# Designing an antibody Fv against a SCO family protein

The starting design is an antibody Fv that sits mostly on loops of a SCO family protein from Geodermatophilaceae. All structures and binding changes here are computed, not measured.

Target: MRRLLLSAALAALVLTGCSSPDESATADGPPASVSADSGALRGLQLAVPLPRPEFTLTDDSGTAYDFLTETEGRPTFLFFGYTTCPDICPTTMADLAVAIRELPAELAGDVRVVFVTTDPATDTGPVLTEFLDHFDTDLPNGFVGLTGTLAEVEAAQRAAKVTVAQDMGRSHSASLQLYGPDDLARVIYVGGSSPDDIVHDLPLIM

Starting design: VH: EVQLVESGGGVVQPGRSLRLSCAASGFTFKLHPMHWVRQAPGRGLEWVAVIDGNGTETHYVDSVKGRFTISRDNSKNTLYLQMNSLRAEDTAVYFCASDINVFSGALGYWGQGTLVTVSS VL: DIQMTQSPSSLSASVGDRVTITCRASQSIDENLNWYQQKPGKAPNLLIFAADLRPSGVPSRFSGSGSGTEFTLTISSLQPEDFAAYYCLQFYFSPRTFGQGTRLEIK

Predicted structure:
Amino acid sequence: MRRLLLSAALAALVLTGCSSPDESATADGPPASVSADSGALRGLQLAVPLPRPEFTLTDDSGTAYDFLTETEGRPTFLFFGYTTCPDICPTTMADLAVAIRELPAELAGDVRVVFVTTDPATDTGPVLTEFLDHFDTDLPNGFVGLTGTLAEVEAAQRAAKVTVAQDMGRSHSASLQLYGPDDLARVIYVGGSSPDDIVHDLPLIM
Amino acid sequence: EVQLVESGGGVVQPGRSLRLSCAASGFTFKLHPMHWVRQAPGRGLEWVAVIDGNGTETHYVDSVKGRFTISRDNSKNTLYLQMNSLRAEDTAVYFCASDINVFSGALGYWGQGTLVTVSS
Amino acid sequence: DIQMTQSPSSLSASVGDRVTITCRASQSIDENLNWYQQKPGKAPNLLIFAADLRPSGVPSRFSGSGSGTEFTLTISSLQPEDFAAYYCLQFYFSPRTFGQGTRLEIK
């Protein structure tokens, strides 16, 4: 798993008398890295938060799923990936499960996890159910798998501002976004983010 | 903190070979595509090559195909560029860059660059 | 290969000016476009990704817009530290291609 963050922000617990562990992008430089904001969030922070995207897909039981209506007001992880992904997708699902299990039981029940396939030709409802069942045992809410036609999935990706490069295939297009109860995503988790970053940020968003 | 540090640049004659290295730290290297981008003196940026996280898929700009080989050693967190049959037009600062998000090509993190000069 | 035509190639402007730089793609790349700033002797830095998304820490005077074939970077009130080279990058098709760059100079 790739840690996106200047996860070194934690490892930048200074061995040499640093009074501030903030590193990463600063206000006076164009940041290619995660900016240091008073240590609140460790994912890739957006200067202008994203609103919940509007899209409807088909869930893994064959029922229409209106993402905005089904998730508004609740802390929500929105993930774009595919079930045959060799590493980042199953690792991310496992990390989400860990982060939710670390919450108090009443707060854990508020969290939603929505997995949207980027490979709908392969990832049918039953395929999504089989994949997701590996991760959500004993959680208050099961993970919801979404599929549809390729055109519908691409529209959902555009609504969520998820772009897909053609030259490296689908295996490099996974995206994880965390929406808060205010219906805004202030942080995105890119591939390789540490599970510690997700565990750290989730209670701060709730 | 993410760091990318290139090394191996120098002055070489046309037709010779050179190998560049890029040492990576602060992220899970094996999960991320890695890129080489070059910039000839006084010129713009040119993308050169990409390699996927597990090292099985590579792409190159046409001008270097058959001469350059991108590779990685995930156990050492190191990216390489083997440059054979060097030409004067390969003279440039070579940057390594990381595709550290789900948006391939974002190139969010860059090294400082290493200068390669090919001159007779 | 996708050609990225960036304009203007160079621009002289004063502190406080509004500056607009454009990129045109030879075919649609949806929103698969990034903007970079490069100061002399330094590596490029990401300003805007996915056409219009600004990372935290990039000043609010920078904004991006566009989709398909036409893209714009706007600096709403130019500051002394903004005098640099600017590049767009398309990352939808291989090979990935940069615009030729815009040099922004103090008047």
């Amino acid at each position: 798993m790739r840690r996106l963050l200047l996860s070194a922000a934690l490892a930048a617990l200074v061995l040499t008398g640093c009074s501030s562990p903030d590193e990463s992008a600063t206000a006076d430089g164009p940041p290619a890295s995660v900016s240091a904001d008073s240590g609140a969030l460790r994912g890739l922070q957006l200067a202008v938060p994203l609103p919940r995207p509007e899209f409807t897909l088909t869930d893994d039981s064959g029922t229409a799923y209106d993402f905005l209506t089904e998730t508004e007001g609740r802390p929500t992880f929105l993930f774009f990936g595919y079930t045959t992904c060799p590493d980042i997708c199953p690792t991310t699902m496992a990390d989400l499960a860990v982060a939710i299990r670390e919450l108090p039981a009443e707060l854990a029940g508020d969290v939603r996890v929505v997995f949207v396939t980027t490979d709908p030709a392969t990832d049918t409802g039953p395929v999504l159910t089989e994949f997701l069942d590996h991760f959500d045992t004993d959680l208050p809410n099961g993970f919801v798998g979404l599929t549809g036609t390729l055109a519908e999935v691409e529209a959902a990706q555009r609504a969520a501002k998820v772009t897909v490069a053609q030259d490296m295939g689908r295996s490099h297009s996974a995206s994880l976004q965390l929406y808060g109860p205010d219906d805004l995503a202030r942080v995105i988790y890119v591939g390789g983010s540490s599970p510690d970053d997700i565990v750290h940020d989730l209670p701060l968003i709730m | 903190e993410v760091q990318l540090v290139e090394s191996g640049g120098g002055v070489v004659q046309p037709g010779r070979s050179l190998r560049l290295s890029c040492a990576a730290s602060g992220f899970t290297f094996k999960l991320h595509p890695m890129h080489w981008v070059r910039q000839a003196p006084g010129r713009g940026l040119e993308w050169v090559a990409v390699i996927d996280g597990n090292g099985t898929e590579t792409h190159y700009v046409d001008s270097v195909k058959g001469r350059f080989t991108i590779s990685r050693d995930n156990s050492k967190n190191t990216l390489y560029l083997q440059m054979n049959s060097l030409r004067a037009e390969d003279t440039a600062v070579y940057f390594c860059a990381s595709d550290i998000n789900v948006f391939s090509g974002a190139l969010g993190y860059w090294g400082q660059g290493t200068l390669v000069t090919v001159s007779s | 290969d996708i050609q990225m035509t960036q304009s203007p190639s160079s621009l002289s402007a004063s502190v406080g000016d509004r500056v607009t730089i454009t990129c045109r793609a030879s075919q649609s790349i949806d929103e698969n476009l990034n903007w970079y700033q490069q100061k002399p002797g330094k590596a490029p830095n990401l300003l805007i990704f996915a056409a219009d998304l600004r990372p935290s820490g990039v000043p609010s005077r920078f904004s991006g817009s566009g989709s398909g074939t036409e893209f714009t970077l706007t600096i709403s009130s130019l500051q002394p530290e903004d005098f640099a080279a600017y590049y767009c990058l398309q990352f939808y098709f291989s090979p990935r291609t940069f615009g030729q760059g815009t040099r922004l100079e103090i008047k």

Numbering is sequential along each chain. Heavy-chain CDR-H2 gathers around target Met168, while light-chain CDR-L3 meets target Gln166 and Asp167. Light-chain CDR-L2 touches target Gln45, Ala47 and Lys161. Each design is compared with the parent, the best design so far.

## Design 1

Is predicted binding lower or higher after light-chain Phe49Tyr and Ser56Tyr? Much lower. Framework residue 49 trades target Leu46 for Ile188 as the binder shifts, while CDR-L2 residue 56 keeps its backbone hydrogen bond to target Gln45. The added bulk may fit poorly.

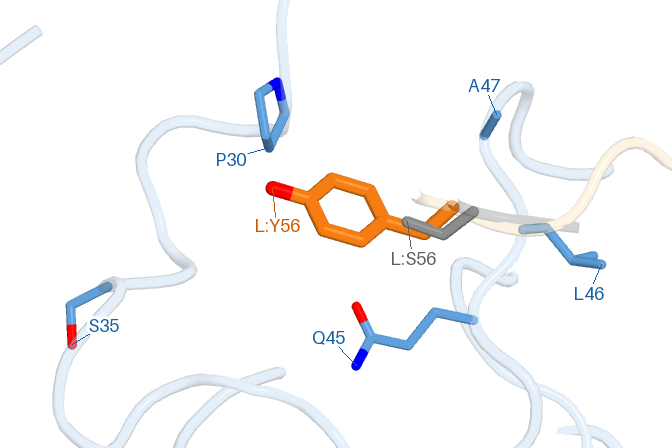
Light-chain Ser56Tyr near target Gln45, with the old side chain gray, the new one orange and target residues blue. Each close-up shows one of several predicted models, with close polar atoms joined by dashes; only those that persist from model to model count as bonds in the text.

## Design 2

Do heavy-chain Asp52Glu and light-chain Leu53Tyr leave predicted binding unchanged? No, it drops sharply. The original residues, in CDR-H2 and CDR-L2, rest against target Met168 and Lys161 respectively. Both replacements are larger, but this design cannot be placed reliably, so the cause stays unclear.

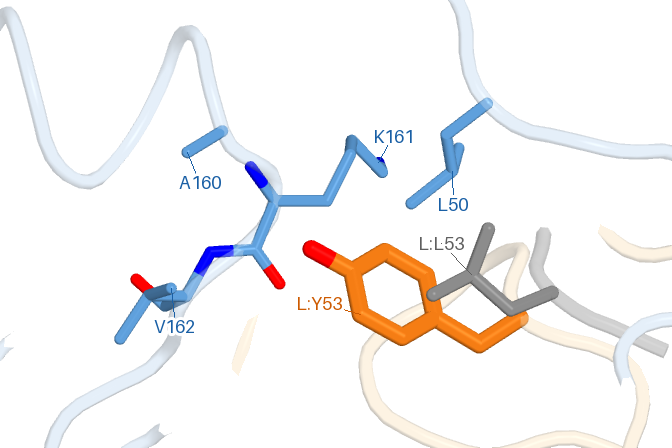
Light-chain Leu53Tyr, laid onto the parent's pose, near target Lys161.

## Design 3

Are heavy-chain His59Asn and light-chain Glu31Thr a predicted gain, loss or wash? A wash, and the parent stays. CDR-H2 residue 59 gives up a hydrogen bond to target Asp167's backbone and packing against Met168. CDR-L1 residue 31 only grazes the target either way. The lost contacts appear dispensable here.

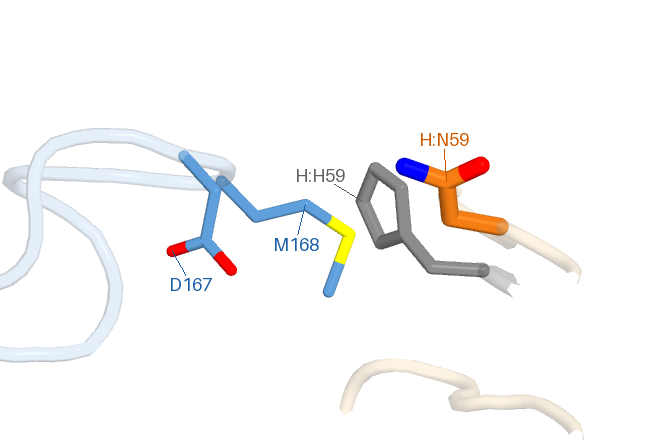
Heavy-chain His59Asn near target Asp167 and Met168.

## Design 4

Does the design with heavy-chain Phe27Tyr and light-chain Phe49His retain less predicted affinity than the parent? Yes, far less. CDR-H1 residue 27 makes no lasting contact in either form. The more polar light-chain His49 loses target Leu44 and Leu46, suggesting that these leucines need a hydrophobic partner.

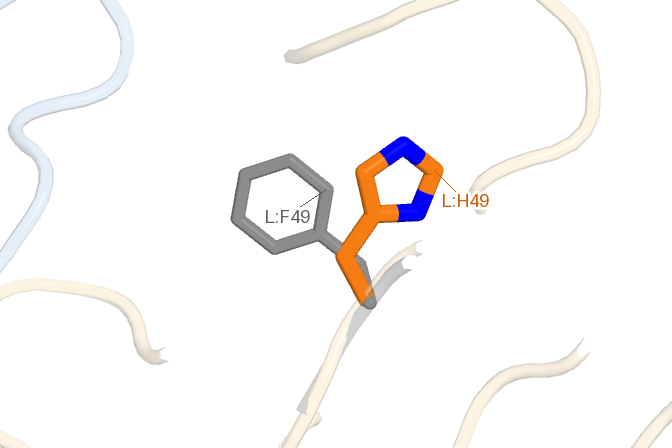
Light-chain Phe49His, with the parent laid onto the new pose and no target residue close enough to draw.

## Design 5

What happens to predicted affinity with heavy-chain Phe27Tyr and Glu57Asp plus light-chain Ser94Asp? It falls. Heavy-chain residue 27 remains disengaged, and the shorter Asp57 in CDR-H2 scarcely reaches target Met168. In CDR-L3, residue 94 formerly packed against target Asp167 and now brings a like charge beside it, probably causing repulsion.

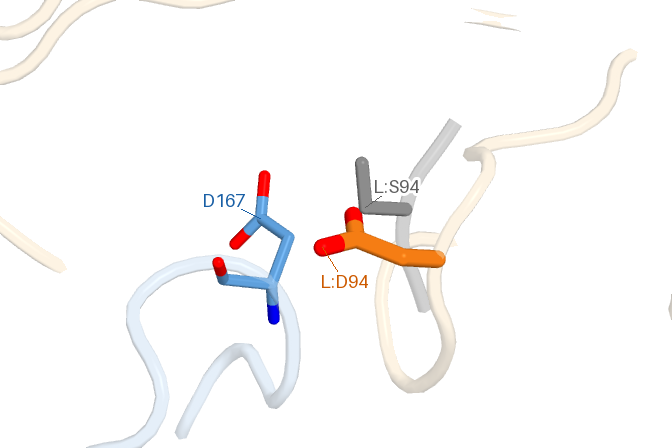
Light-chain Ser94Asp beside target Asp167.

## Design 6

Is predicted binding preserved with light-chain Arg54Trp and Tyr92Leu? No, it is reduced. Trp54 in CDR-L2 keeps target Ala47 and adds Val48. Leu92 in CDR-L3 keeps the backbone hydrogen bond to target Gln166 but loses tyrosine's side-chain bond, which may contribute.

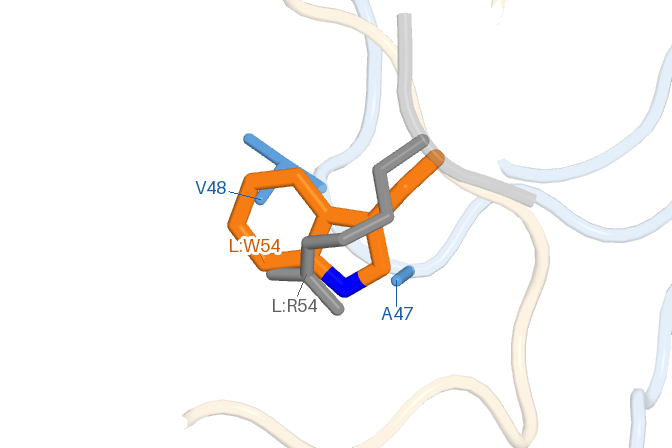
Light-chain Arg54Trp near target Ala47 and Val48.

## Design 7

Is predicted binding lower or higher after light-chain Asn32Met and Asp52Thr? Far lower. Met32 in CDR-L1 extends its packing from target Thr163 to Val164. Neutral Thr52 in CDR-L2, however, forfeits the salt bridge to target Lys161, a likely cost, and light-chain Leu53 also leaves that lysine.

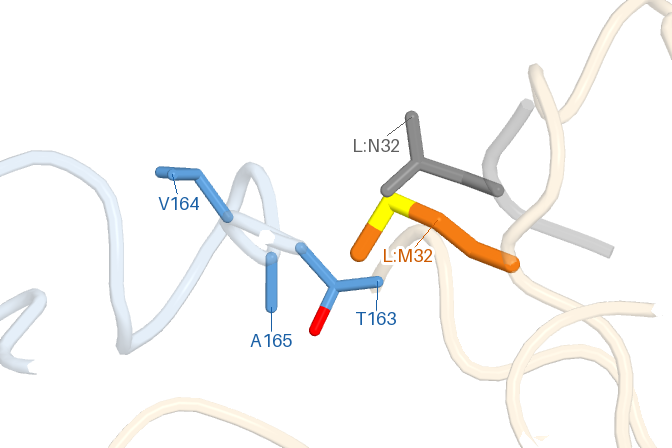
Light-chain Asn32Met near target Thr163 and Val164.

## Design 8

Do heavy-chain Phe103Tyr and light-chain Ser94Trp leave predicted binding unchanged? No, it falls steeply. CDR-H3 residue 103 moves from target Thr163 to His172. Light-chain Trp94 reaches past target Asp167 to Met168, while light-chain contacts with target Leu46 and Lys161 are lost. Tryptophan's bulk may displace the binder.

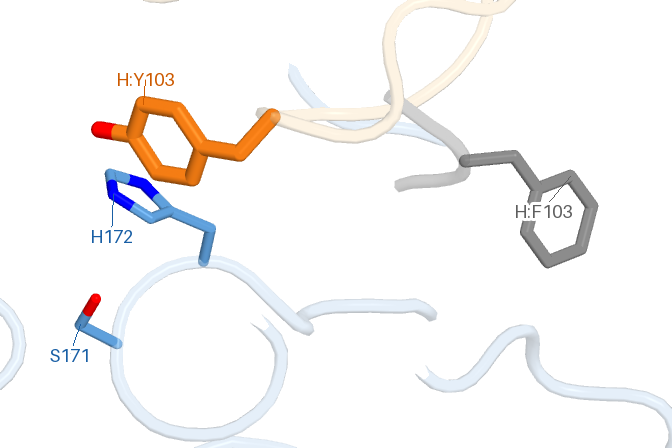
Heavy-chain Phe103Tyr near target Ser171 and His172, with the parent laid onto the new pose.

## Design 9

Are heavy-chain Leu31Tyr and Asn101Ile plus light-chain Arg54Ala a predicted gain, loss or wash? A gain, making this the new parent. In CDR-H1, leucine touched only target Gly192, whereas Tyr31 also covers Ile88 and Gly191 and hydrogen-bonds to Asp87. CDR-H3 residue 101 goes from grazing target Val190 to hydrophobic packing against Leu44 and Ile188. Light-chain Ala54 keeps the backbone bond to target Ala47, which needs no long side chain. The edits' individual shares are unknown.

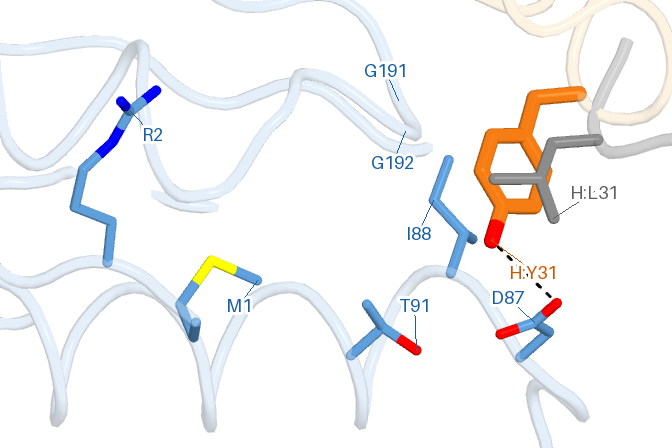
Heavy-chain Leu31Tyr among target Asp87, Ile88, Gly191 and Gly192.

## Design 10

Does the design with heavy-chain Tyr31Ile and light-chain Glu31Asp and Ser56Asn retain less predicted affinity than the parent? Yes, much less. Heavy-chain Ile31 lacks the ring and hydroxyl and loses target Asp87 and Ile88, a plausible cause. Light-chain Asp31 preserves the parent's salt bridge to target Lys161, and Asn56 adds a hydrogen bond to target Ser38.

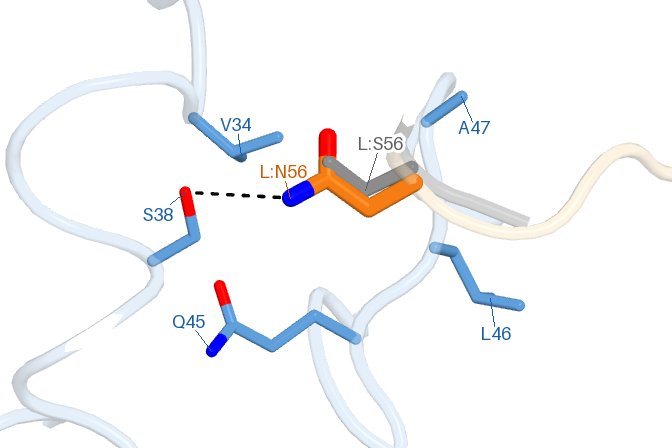
Light-chain Ser56Asn near target Ser38 and Gln45, with the parent laid onto the new pose.

## Design 11

What happens to predicted affinity when heavy-chain Phe103Tyr and light-chain Phe93Lys are introduced? It rises, and both edits carry forward. Heavy-chain residue 103 keeps target Met168 and His172 but releases Ser173. Lys93 in CDR-L3 brushes target Gln166, as phenylalanine did, and now Asp167, whose charge may suit it. Phe103Tyr also appears in design 8, so the parent or accompanying edit seems to matter.

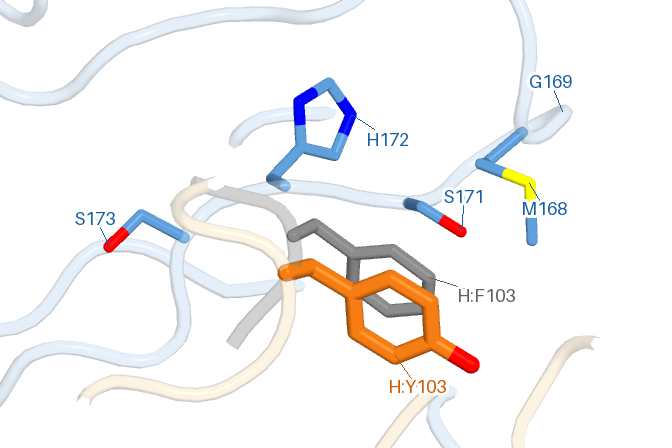
Heavy-chain Phe103Tyr near target Met168 and His172.

## Design 12

Is predicted binding preserved with heavy-chain His32Phe and Val102Ala? Preserved and improved, giving a new parent. In CDR-H1, histidine only skimmed target Gly191, while Phe32 lies against both Val190 and Gly191. CDR-H3 residue 102 exchanges packing against target Ile88, Ala174 and Gly191 for backbone hydrogen bonds with Ala174 and Val190. The smaller side chain probably lets the backbones approach.

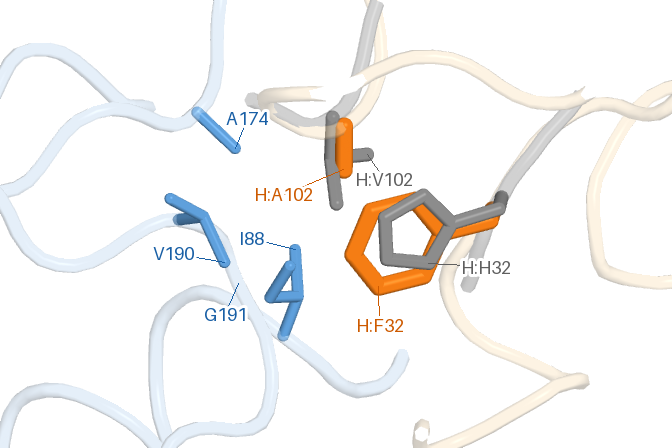
Heavy-chain Val102Ala and His32Phe near target Ala174, Val190 and Gly191.

## Design 13

Is predicted binding lower or higher after heavy-chain Ser104Thr and light-chain Ser56Asp? Lower. CDR-H3 residue 104 keeps its backbone hydrogen bond to target Thr163, and light-chain residue 56 keeps its own to target Gln45. The binder shifts, but the contacts do not explain the decline.

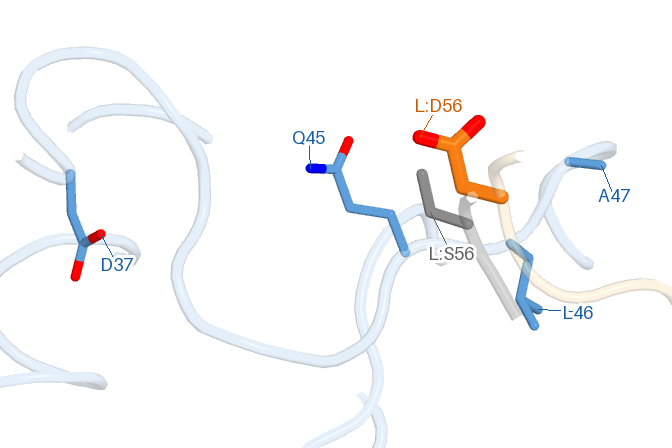
Light-chain Ser56Asp near target Asp37 and Gln45.

## Design 14

Do heavy-chain Tyr103Phe and light-chain Tyr92Lys leave predicted binding unchanged? No, it drops greatly. Heavy-chain Phe103 keeps target His172 but trades Met168 and Ser171 for Ala174, and neighboring Ala102 loses its backbone bond with target Val190. Light-chain Lys92 still holds target Gln166. The rearranged CDR-H3 contacts may be responsible, though either edit could cause them.

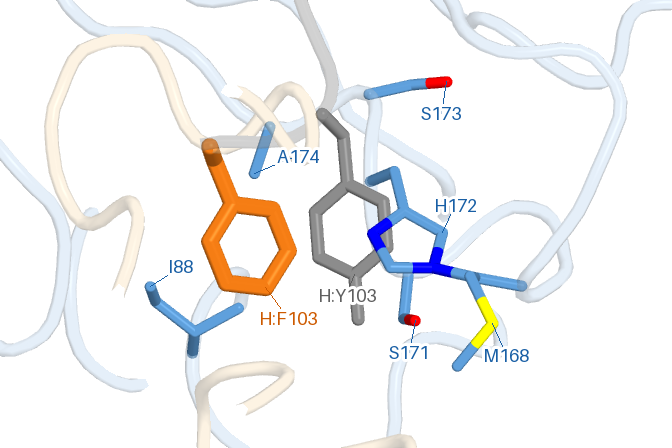
Heavy-chain Tyr103Phe near target Met168, Ser171, His172 and Ala174.

## What the target wants

Design 12 is the overall best, with a confidently modelled interface and far stronger predicted binding than the start. It carries heavy-chain Leu31Tyr, His32Phe, Asn101Ile, Val102Ala and Phe103Tyr, plus light-chain Arg54Ala and Phe93Lys.

Final design: VH: EVQLVESGGGVVQPGRSLRLSCAASGFTFKYFPMHWVRQAPGRGLEWVAVIDGNGTETHYVDSVKGRFTISRDNSKNTLYLQMNSLRAEDTAVYFCASDIIAYSGALGYWGQGTLVTVSS VL: DIQMTQSPSSLSASVGDRVTITCRASQSIDENLNWYQQKPGKAPNLLIFAADLAPSGVPSRFSGSGSGTEFTLTISSLQPEDFAAYYCLQFYKSPRTFGQGTRLEIK

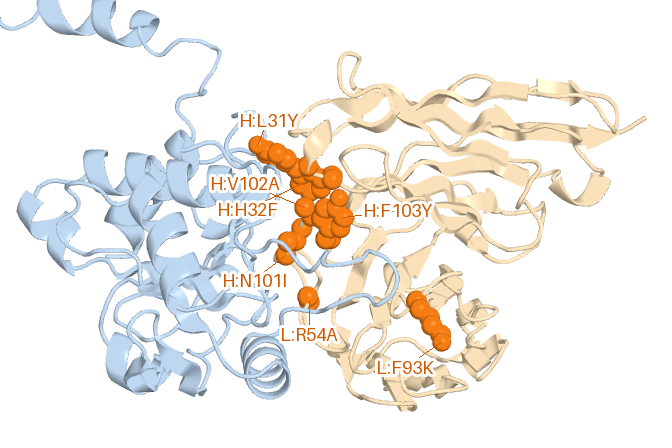
The final complex, with the target pale blue, the binder pale orange and side chains that differ from the start as orange spheres.

On the heavy chain, the predictions favor Tyr31 to hydrogen-bond with target Asp87 and Thr91, and hydrophobic Phe32 and Ile101 around target Val190. They also favor a small residue at 102 for backbone pairing and, in this setting, Tyr103 against target Met168 and His172.

On the light chain, they favor acidic residues at 31 and 52 facing target Lys161, Phe49 against target Leu46, and Tyr92 along target Gln166. Small, polar Ser94 and positive Arg96 suit target Asp167.

Avoid acid or bulk at light-chain 94, more polar rings at 49, and replacing Ser56 or Tyr92. Every such design is predicted to bind less well, although edits always come in groups, so individual effects remain inferences.